# A nanobody on the helical face of a DUF305 protein

The nanobody covers a surface formed by two neighbouring helices of its target, a DUF305 domain-containing protein from Methylobacteriaceae. Every structure and binding effect reported here is computed, not measured.

Target sequence: MVDRGYPLRRLRVKDYNDNDVRFIRGMIPHHEMAIRMASTEIVYGSNPWAKQLALSIKAAQKAEIDQMRAWLTQRGLSESGGGHSM

Starting nanobody: DVQLVESGGGLVQPGGSLRLSCAASGDIDLIVSYGWYRQAPGKQRELVATIDLIDKINYADSVKGRFTISRDNAKNTVYLQMNSLRPEDTAVYYCNAVDVDIGDHKIRYWGQGTLVTVSS

Computed backbone of the complex, before any changes:
């Protein structure tokens, strides 16, 4: 915008668009599913490599969920139908 | 972190029934198992019942046929239905949740307990 002759307050510029929000909101439940799959392997699996992979996935996906939720909170956005605990 | 809040304890006559509730909140997606434990005065805490993430259930022999563990995933709540109560069931009942971390270590979370007294 190049309007220099008009005394406007500088508007706050979003650092995100609708596609970013859709991506973050959509990825949280997919990560939750991955955590359930990993947790089942941890409890019932027998292969040491697969169980270690599941432990790694569980930890990484939890960390990403925390980051995605923080990203939404910092911007005043809700999780919109996400898996809220009680 | 995981928070557990028990409710439903009270005074009941022998042969009576109570339903305990355990409301779970926080990082509950990590939990692989919930359980009920109890501790009578002067005794060690003992397992009563467990339910895991695929609904596999275990009971202590002393409560089989009288107690039922269940859960409502929509409410993130675990229940213990206690029927045919006996004075020997008098105890503080604790809800327990188990997580397994990246080091393959079990992490246990406990509620504050709810008192059940079975007395004439």
């Amino acid at each position: 915008m190049v309007d220099r002759g008009y005394p406007l307050r500088r508007l706050r510029v979003k650092d995100y668009n609708d596609n970013d929000v859709r991506f973050i909101r959509g990825m949280i439940p997919h990560h939750e599913m991955a955590i359930r799959m990993a947790s089942t392997e941890i409890v019932y699996g027998s292969n040491p490599w697969a169980k270690q992979l599941a432990l790694s996935i569980k930890a990484a996906q939890k960390a990403e969920i925390d980051q995605m939720r923080a990203w939404l909170t910092q911007r005043g956005l809700s999780e919109s139908g996400g898996g809220h605990s009680m | 972190d995981v928070q557990l809040v028990e409710s439903g304890g009270g005074l009941v006559q022998p042969g009576g029934s109570l339903r305990l509730s355990c409301a779970a909140s926080g990082d509950i997606d990590l939990i692989v198992s919930y359980g009920w434990y109890r501790q009578a005065p002067g005794k060690q805490r003992e397992l009563v019942a467990t339910i895991d993430l695929i609904d596999k259930i275990n009971y202590a022999d002393s409560v089989k046929g009288r107690f039922t563990i269940s859960r409502d995933n929509a409410k993130n709540t675990v229940y213990l239905q206690m029927n045919s109560l006996r004075p020997e069931d008098t105890a503080v009942y604790y809800c327990n949740a188990v997580d397994v971390d990246i080091g393959d270590h079990k992490i246990r979370y406990w509620g504050q307990g709810t008192l059940v007294t079975v007395s004439s």

Numbering runs sequentially along each chain, not by an antibody scheme. Changed residues always belong to the binder, and the residues they touch belong to the target. The starting design is the first running best.

## The three loops across the helices

The first mutant combines S33L, I54Q and I102V. S33 has no steady contact, I54 lies against target Y44, and I102 against A59. As a variant of the running best, it is predicted to be a far weaker binder. No reliable pose emerges, so no single change can be blamed.

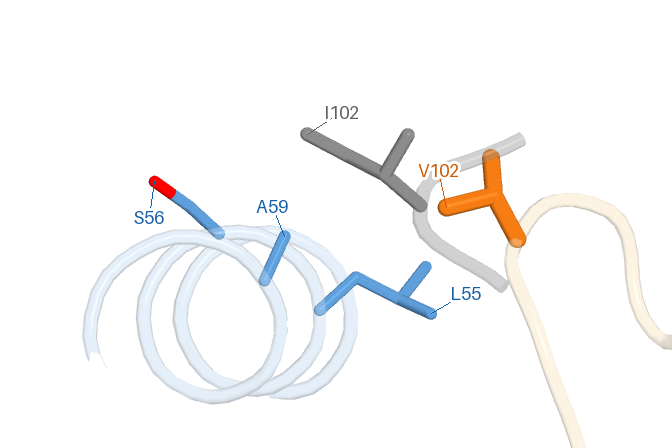
I102V near target L55, S56 and A59, with the old side chain gray, the new one orange and target residues blue. Dashes in these pictures mark polar contacts in a single prediction; some don't hold up in repeat predictions, and the text doesn't count them.

Next come D27S, I28V, V32A and D52P. D27 forms a salt bridge with target K62, I28 has no regular partner, V32 touches V43, and D52 hydrogen-bonds to Y44. Predicted affinity drops sharply. The complex is too uncertain to read, though removing two polar anchors together may be costly.

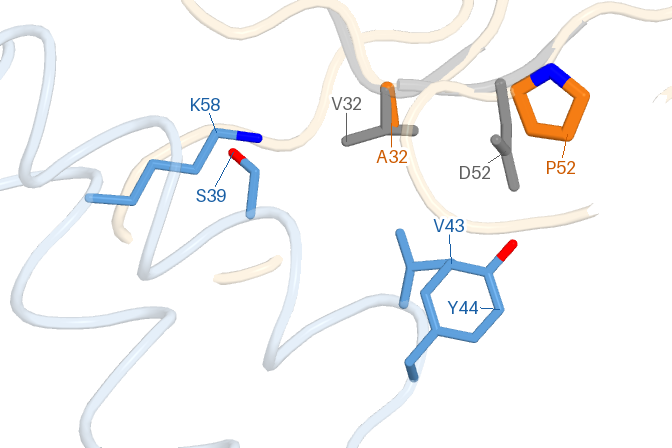
V32A and D52P laid onto the earlier pose, with target S39, V43, Y44 and K58.

V32D and V100Y replace the valines resting on target V43 and I42. After these changes, the binder is expected to hold on much more loosely, with no dependable pose. A carboxylate beside nonpolar V43 may be hard to accommodate in this setting.

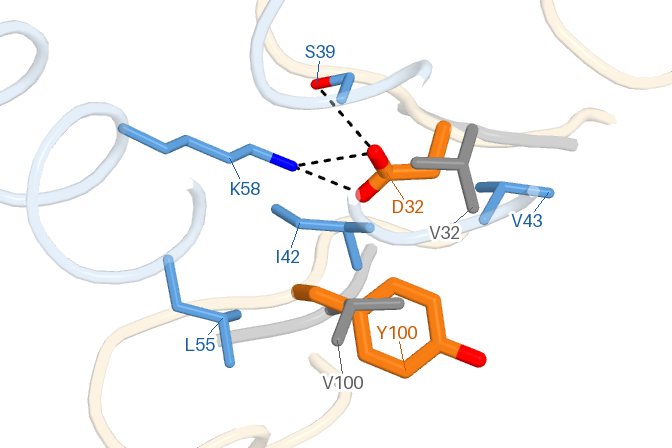
V100Y and V32D among target S39, I42, V43, L55 and K58.

The next mutant carries L53P, I57T, V100Y and I102V. L53 sits on target S39, T40 and V43, I57 makes no lasting contact, V100 meets I42, and I102 meets A59. The modelled interface binds better, and this becomes the running best. P53 keeps the leucine's partners, perhaps while stiffening CDR2, and T57 stays free. Y100 retains I42 and adds a backbone hydrogen bond to target K58, while V102 makes one to Q52. Binder D29 also gains a salt bridge with R69. The added bonds suggest better-seated loops, though the credit is shared.

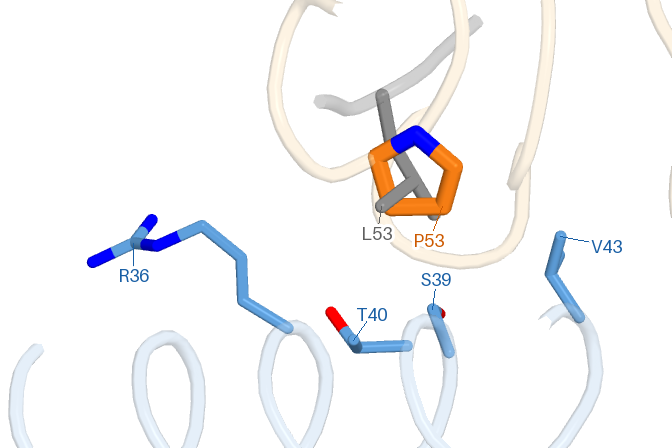
L53P facing target R36, S39, T40 and V43.

## CDR1 and CDR2 around target S39 to Y44

L30T and V32D both alter CDR1. L30 lies along target K58 and K62, with a backbone hydrogen bond to K58, and V32 now touches S39 and V43. The mutant is a far weaker binder by prediction. It has no credible pose, and V32D is again part of a large loss.

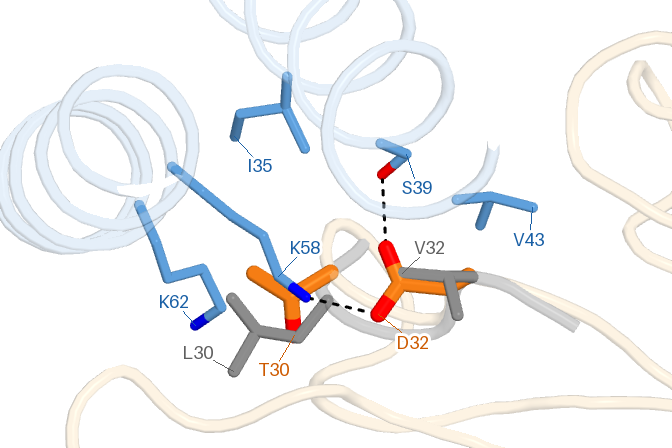
L30T and V32D near target I35, S39, V43, K58 and K62.

V32S, I54V, D101V and D104I span all three loops. V32 contacts target S39 and V43, I54 covers T40 and Y44, D101 grazes L55, and D104 rests on it. Computed affinity falls steeply, and the placement is unresolved. Offering L55 more hydrophobic neighbours is apparently not enough in this combination.

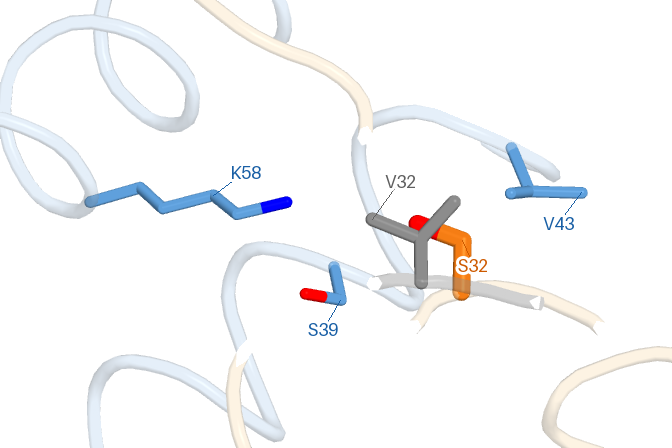
V32S beside target S39, V43 and K58.

L30T returns with P53F and I54V. L30 contacts target K58 and K62, while P53 and I54 together cover S39, T40, V43 and Y44. The binder is predicted to grip far more loosely. No clear pose remains, and phenylalanine may be too bulky so close to the helix.

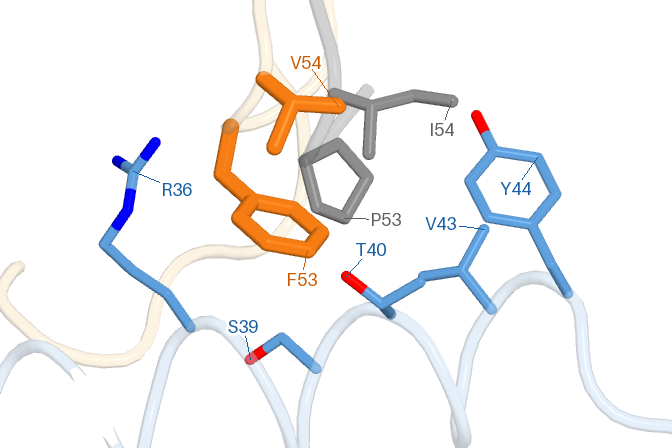
P53F and I54V opposite target R36, S39, T40, V43 and Y44.

The next set is D29T, V32D and I54Q. D29 touches target K62 and pairs with R69, but lies near the like charge of E32. V32 sits on S39 and V43, and I54 on T40 and Y44. The modelled interface binds much worse and has no settled geometry. The recurring V32D is a suspect, without being isolated.

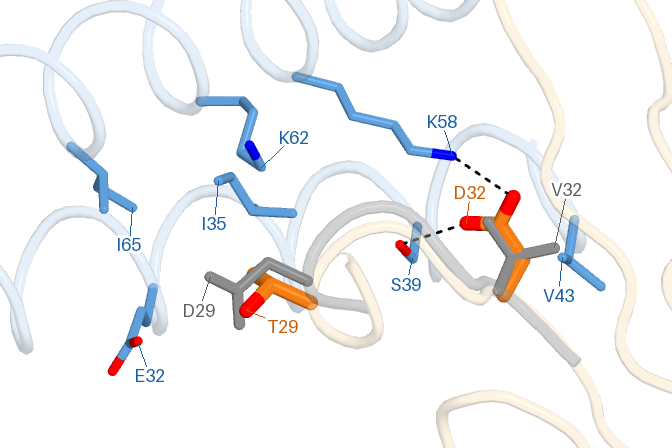
D29T and V32D with target E32, I35, S39, V43, K58, K62 and I65.

D52R and K56R concern target Y44, which D52 hydrogen-bonds and K56 only brushes. This mutant is predicted to be a far weaker binder, with no trustworthy pose. Replacing a short acid with a long cation at 52 is the likelier disruption.

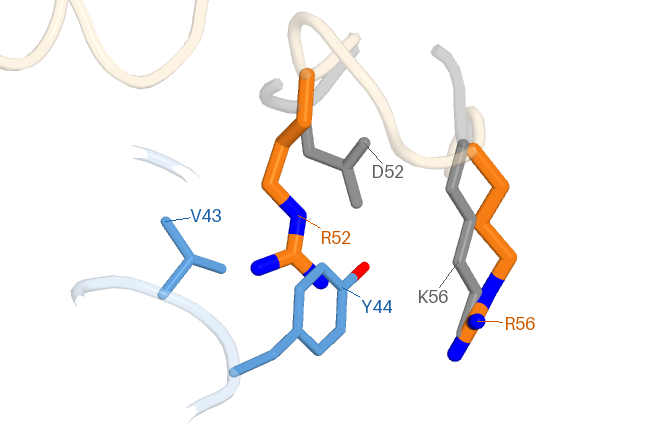
D52R and K56R laid onto the earlier pose beside target V43 and Y44.

## The loops along target L55 to R69

D29H, V32S, D101N and D104G come together. D29 pairs with target R69, V32 meets S39 and V43, and both CDR3 aspartates lie by L55, D101 only marginally. Expected affinity decreases greatly, and no contacts can be assigned. Both mutants carrying V32S fare badly, though neither tests it alone.

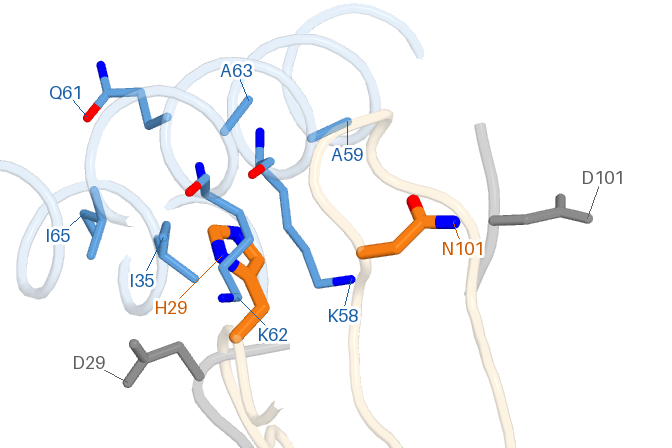
D29H and D101N laid onto the earlier pose, with target I35, K58, A59, Q61, K62, A63 and I65.

I28T, P53A and I54L change one residue without a steady partner and the pair covering target S39, T40, V43 and Y44. The binder holds on far more loosely in the prediction. With no firm pose, contacts cannot explain why such modest changes cost so much.

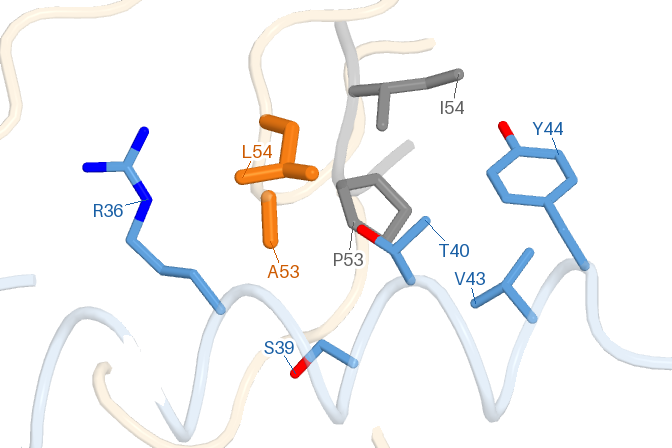
P53A and I54L near target R36, S39, T40, V43 and Y44.

The next mutant has D29F, P53L, Y100R and D104K. D29 pairs with target R69, P53 meets S39, T40 and V43, Y100 contacts I42 and K58, and D104 touches L55. The computed interface binds much worse, and its pose is uncertain. Removing two acids and adding two cations plausibly clashes with the positive charge of target K58 and K62.

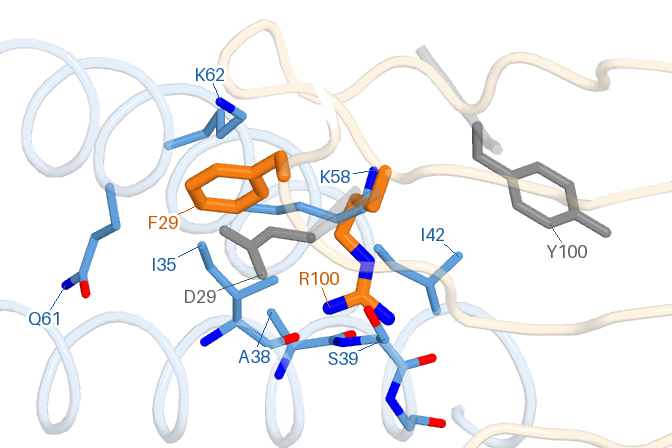
D29F and Y100R laid onto the earlier pose, with target I35, A38, S39, T40, I42, K58, Q61 and K62.

D52E, D99N and Y100S alter a hydrogen bond to target Y44, a salt bridge to K58 and the cover over I42, respectively. The mutant is modelled as a far weaker binder and finds no convincing pose. Asparagine cannot form the salt bridge and serine offers I42 little surface, so either could contribute.

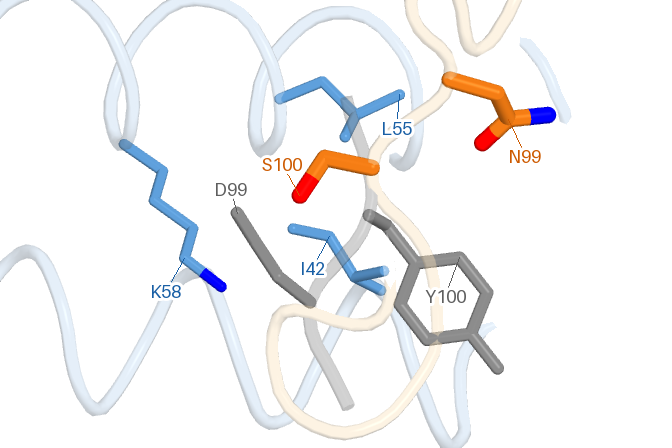
Y100S and D99N next to target I42, L55 and K58.

D29T and I54Q reappear with N58K and D104G. D29 lies among target E32, K62 and R69, I54 covers T40 and Y44, N58 has no stable contact, and D104 touches L55. Predicted affinity increases, and all four changes carry forward. T29 rests on I35, Q54 keeps the isoleucine's partners, the binder's new K58 stays free, and G104 just skims L55. Relief of repulsion from E32 may help offset losing the R69 salt bridge and Y100's backbone bond.

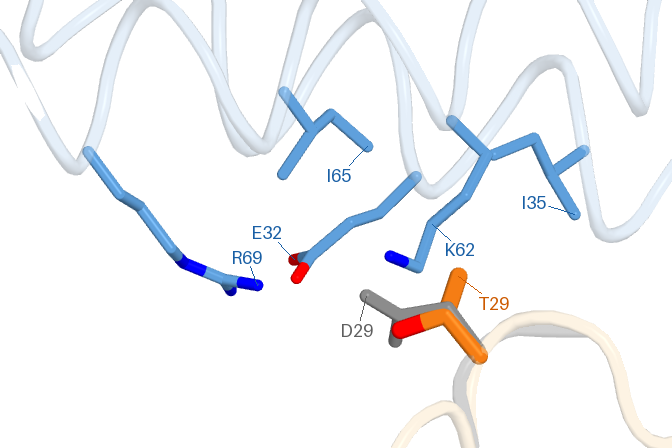
D29T among target E32, I35, K62, I65 and R69.

## Around target S39, V43 and K58

P53L and D101E change the proline on target S39, T40 and V43 and the aspartate at the edge of L55. The binder is expected to hold on much more loosely, without a defined pose. Leucine fits at 53 in the starting design, so the cause may be the altered surroundings or D101E.

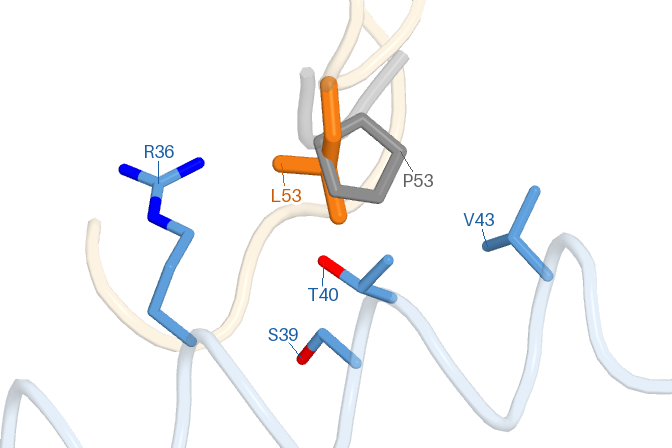
P53L against target R36, S39, T40 and V43.

V32D now comes with S33L and K56Y. V32 touches target S39, S33 has no persistent contact, and K56 barely reaches Y44. The predicted interface binds better, giving a new running best with a shifted pose. D32 hydrogen-bonds to S39 and forms a salt bridge with target K58, L33 covers V43, and Y56 lies against Y44. D52 moves its hydrogen bond from Y44 to T40, and P53 and Q54 reach R36. Every earlier mutant with V32D loses heavily, as does the one with S33L. The two may need each other, with leucine taking the nonpolar patch while aspartate finds polar partners, although Y56 and the changed background could also matter.

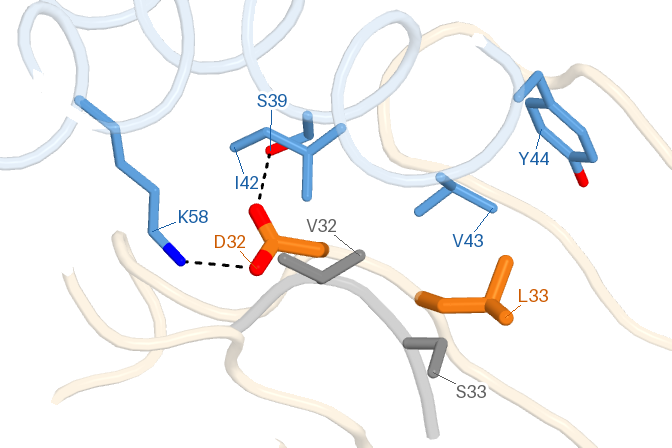
V32D and S33L with target S39, I42, V43, Y44 and K58.

## The lysine pair, target K58 and K62

D27S and D101S remove two acids, one paired with target K62 and one lightly touching L55. This mutant is predicted to be a weaker binder. S27 loses steady contact and S101 merely grazes target K58. The missing salt bridge is the simplest explanation, though reduced negative charge may add to it.

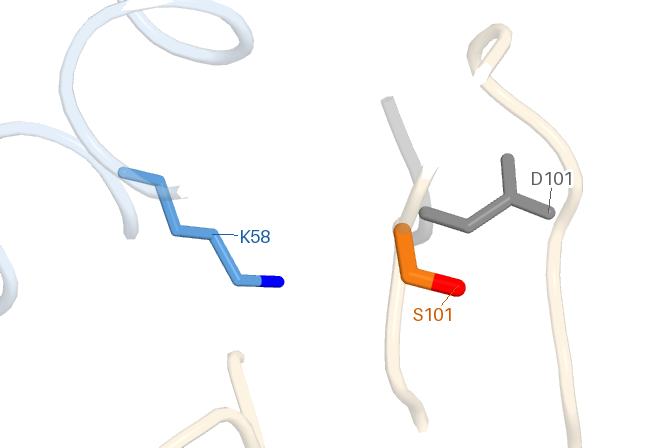
D101S beside target K58.

L30T is paired with R108D. L30 lies on target K58 and K62 and bonds to K58 through its backbone, while R108 has no steady partner. Computed affinity increases, and both changes are kept. T30 preserves the leucine's contacts, D108 remains free, and V102 recovers a backbone bond to Q52 that had lapsed. Contacts explain little here, but a more negative binder may suit the lysines. L30T's earlier losses evidently depend on context.

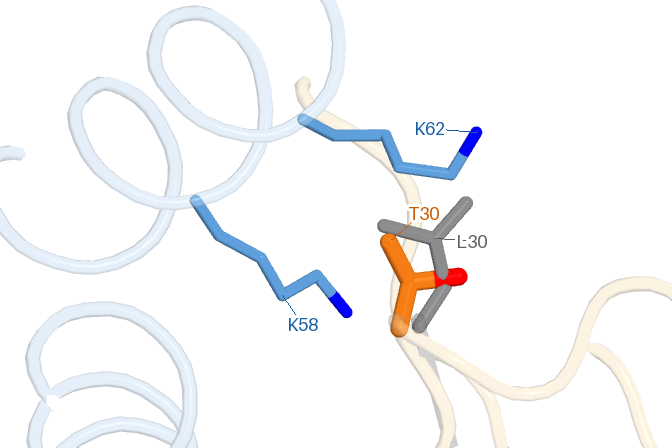
L30T alongside target K58 and K62.

T30D and L33I change the threonine on target K58 and K62 and the leucine on V43. The binder is predicted to hold on far more loosely. D30 keeps the backbone bond and its contact with K62 but stops packing against K58, and I33 still touches V43. The D27 salt bridge and V102's bond to Q52 both disappear. Crowded acids in CDR1, or isoleucine's branching near the backbone, may unseat the loop.

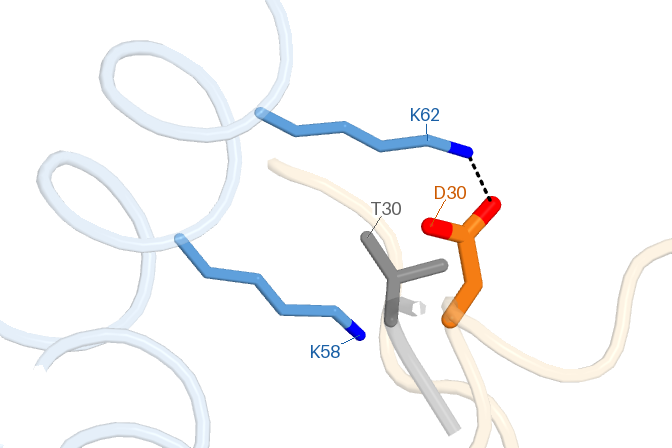
T30D alongside target K58 and K62.

## The whole interface

The overall best is the mutant that adds L30T and R108D, and it is predicted to bind far better than the start, with a confidently modelled interface.

Final nanobody: DVQLVESGGGLVQPGGSLRLSCAASGDITTIDLYGWYRQAPGKQRELVATIDPQDYTKYADSVKGRFTISRDNAKNTVYLQMNSLRPEDTAVYYCNAVDYDVGGHKIDYWGQGTLVTVSS

It carries D29T, L30T, V32D, S33L, L53P, I54Q, K56Y, I57T, N58K, V100Y, I102V, D104G and R108D. In its model, T29 touches target K62, Y56 rests on T40, the binder's K58 lies against Y44, and Y100 again bonds to target K58. Binder Y34 and framework residues R71, N73, N76 and V78 also engage the target's tail at S85 and M86, contacts that no mutant probes directly.

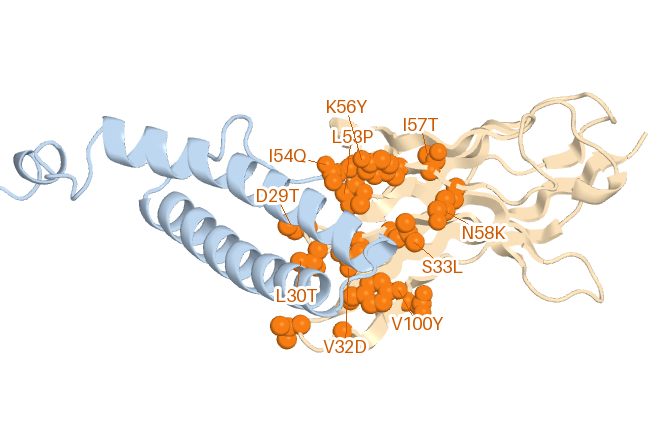
The final complex, with the target pale blue, the binder pale orange and side chains that differ from the start as orange spheres.

The predictions favor acids placed where they can pair with the target's lysines: binder D32 and D99 for K58, and D27 for K62. They favor an uncharged residue at 30 between those lysines, and backbone hydrogen bonds from 30 and 100 to target K58 and from 102 to Q52. The nonpolar patch at target I42 and V43 suits hydrophobic cover from Y100 and L33. Along R36 to Y44, the preferred set is a compact proline at 53, hydrogen-bonding D52 and Q54 facing T40, and tyrosine at 56.

The predictions disfavor mutants that remove the acids at 27 or 99, replace D52 or P53, put cations at 100 and 104, or combine T30D with L33I. Aspartate at 32 is favored only alongside L33 and Y56. Since every mutant combines changes, these preferences apply to sets of neighbouring residues more securely than to any one side chain.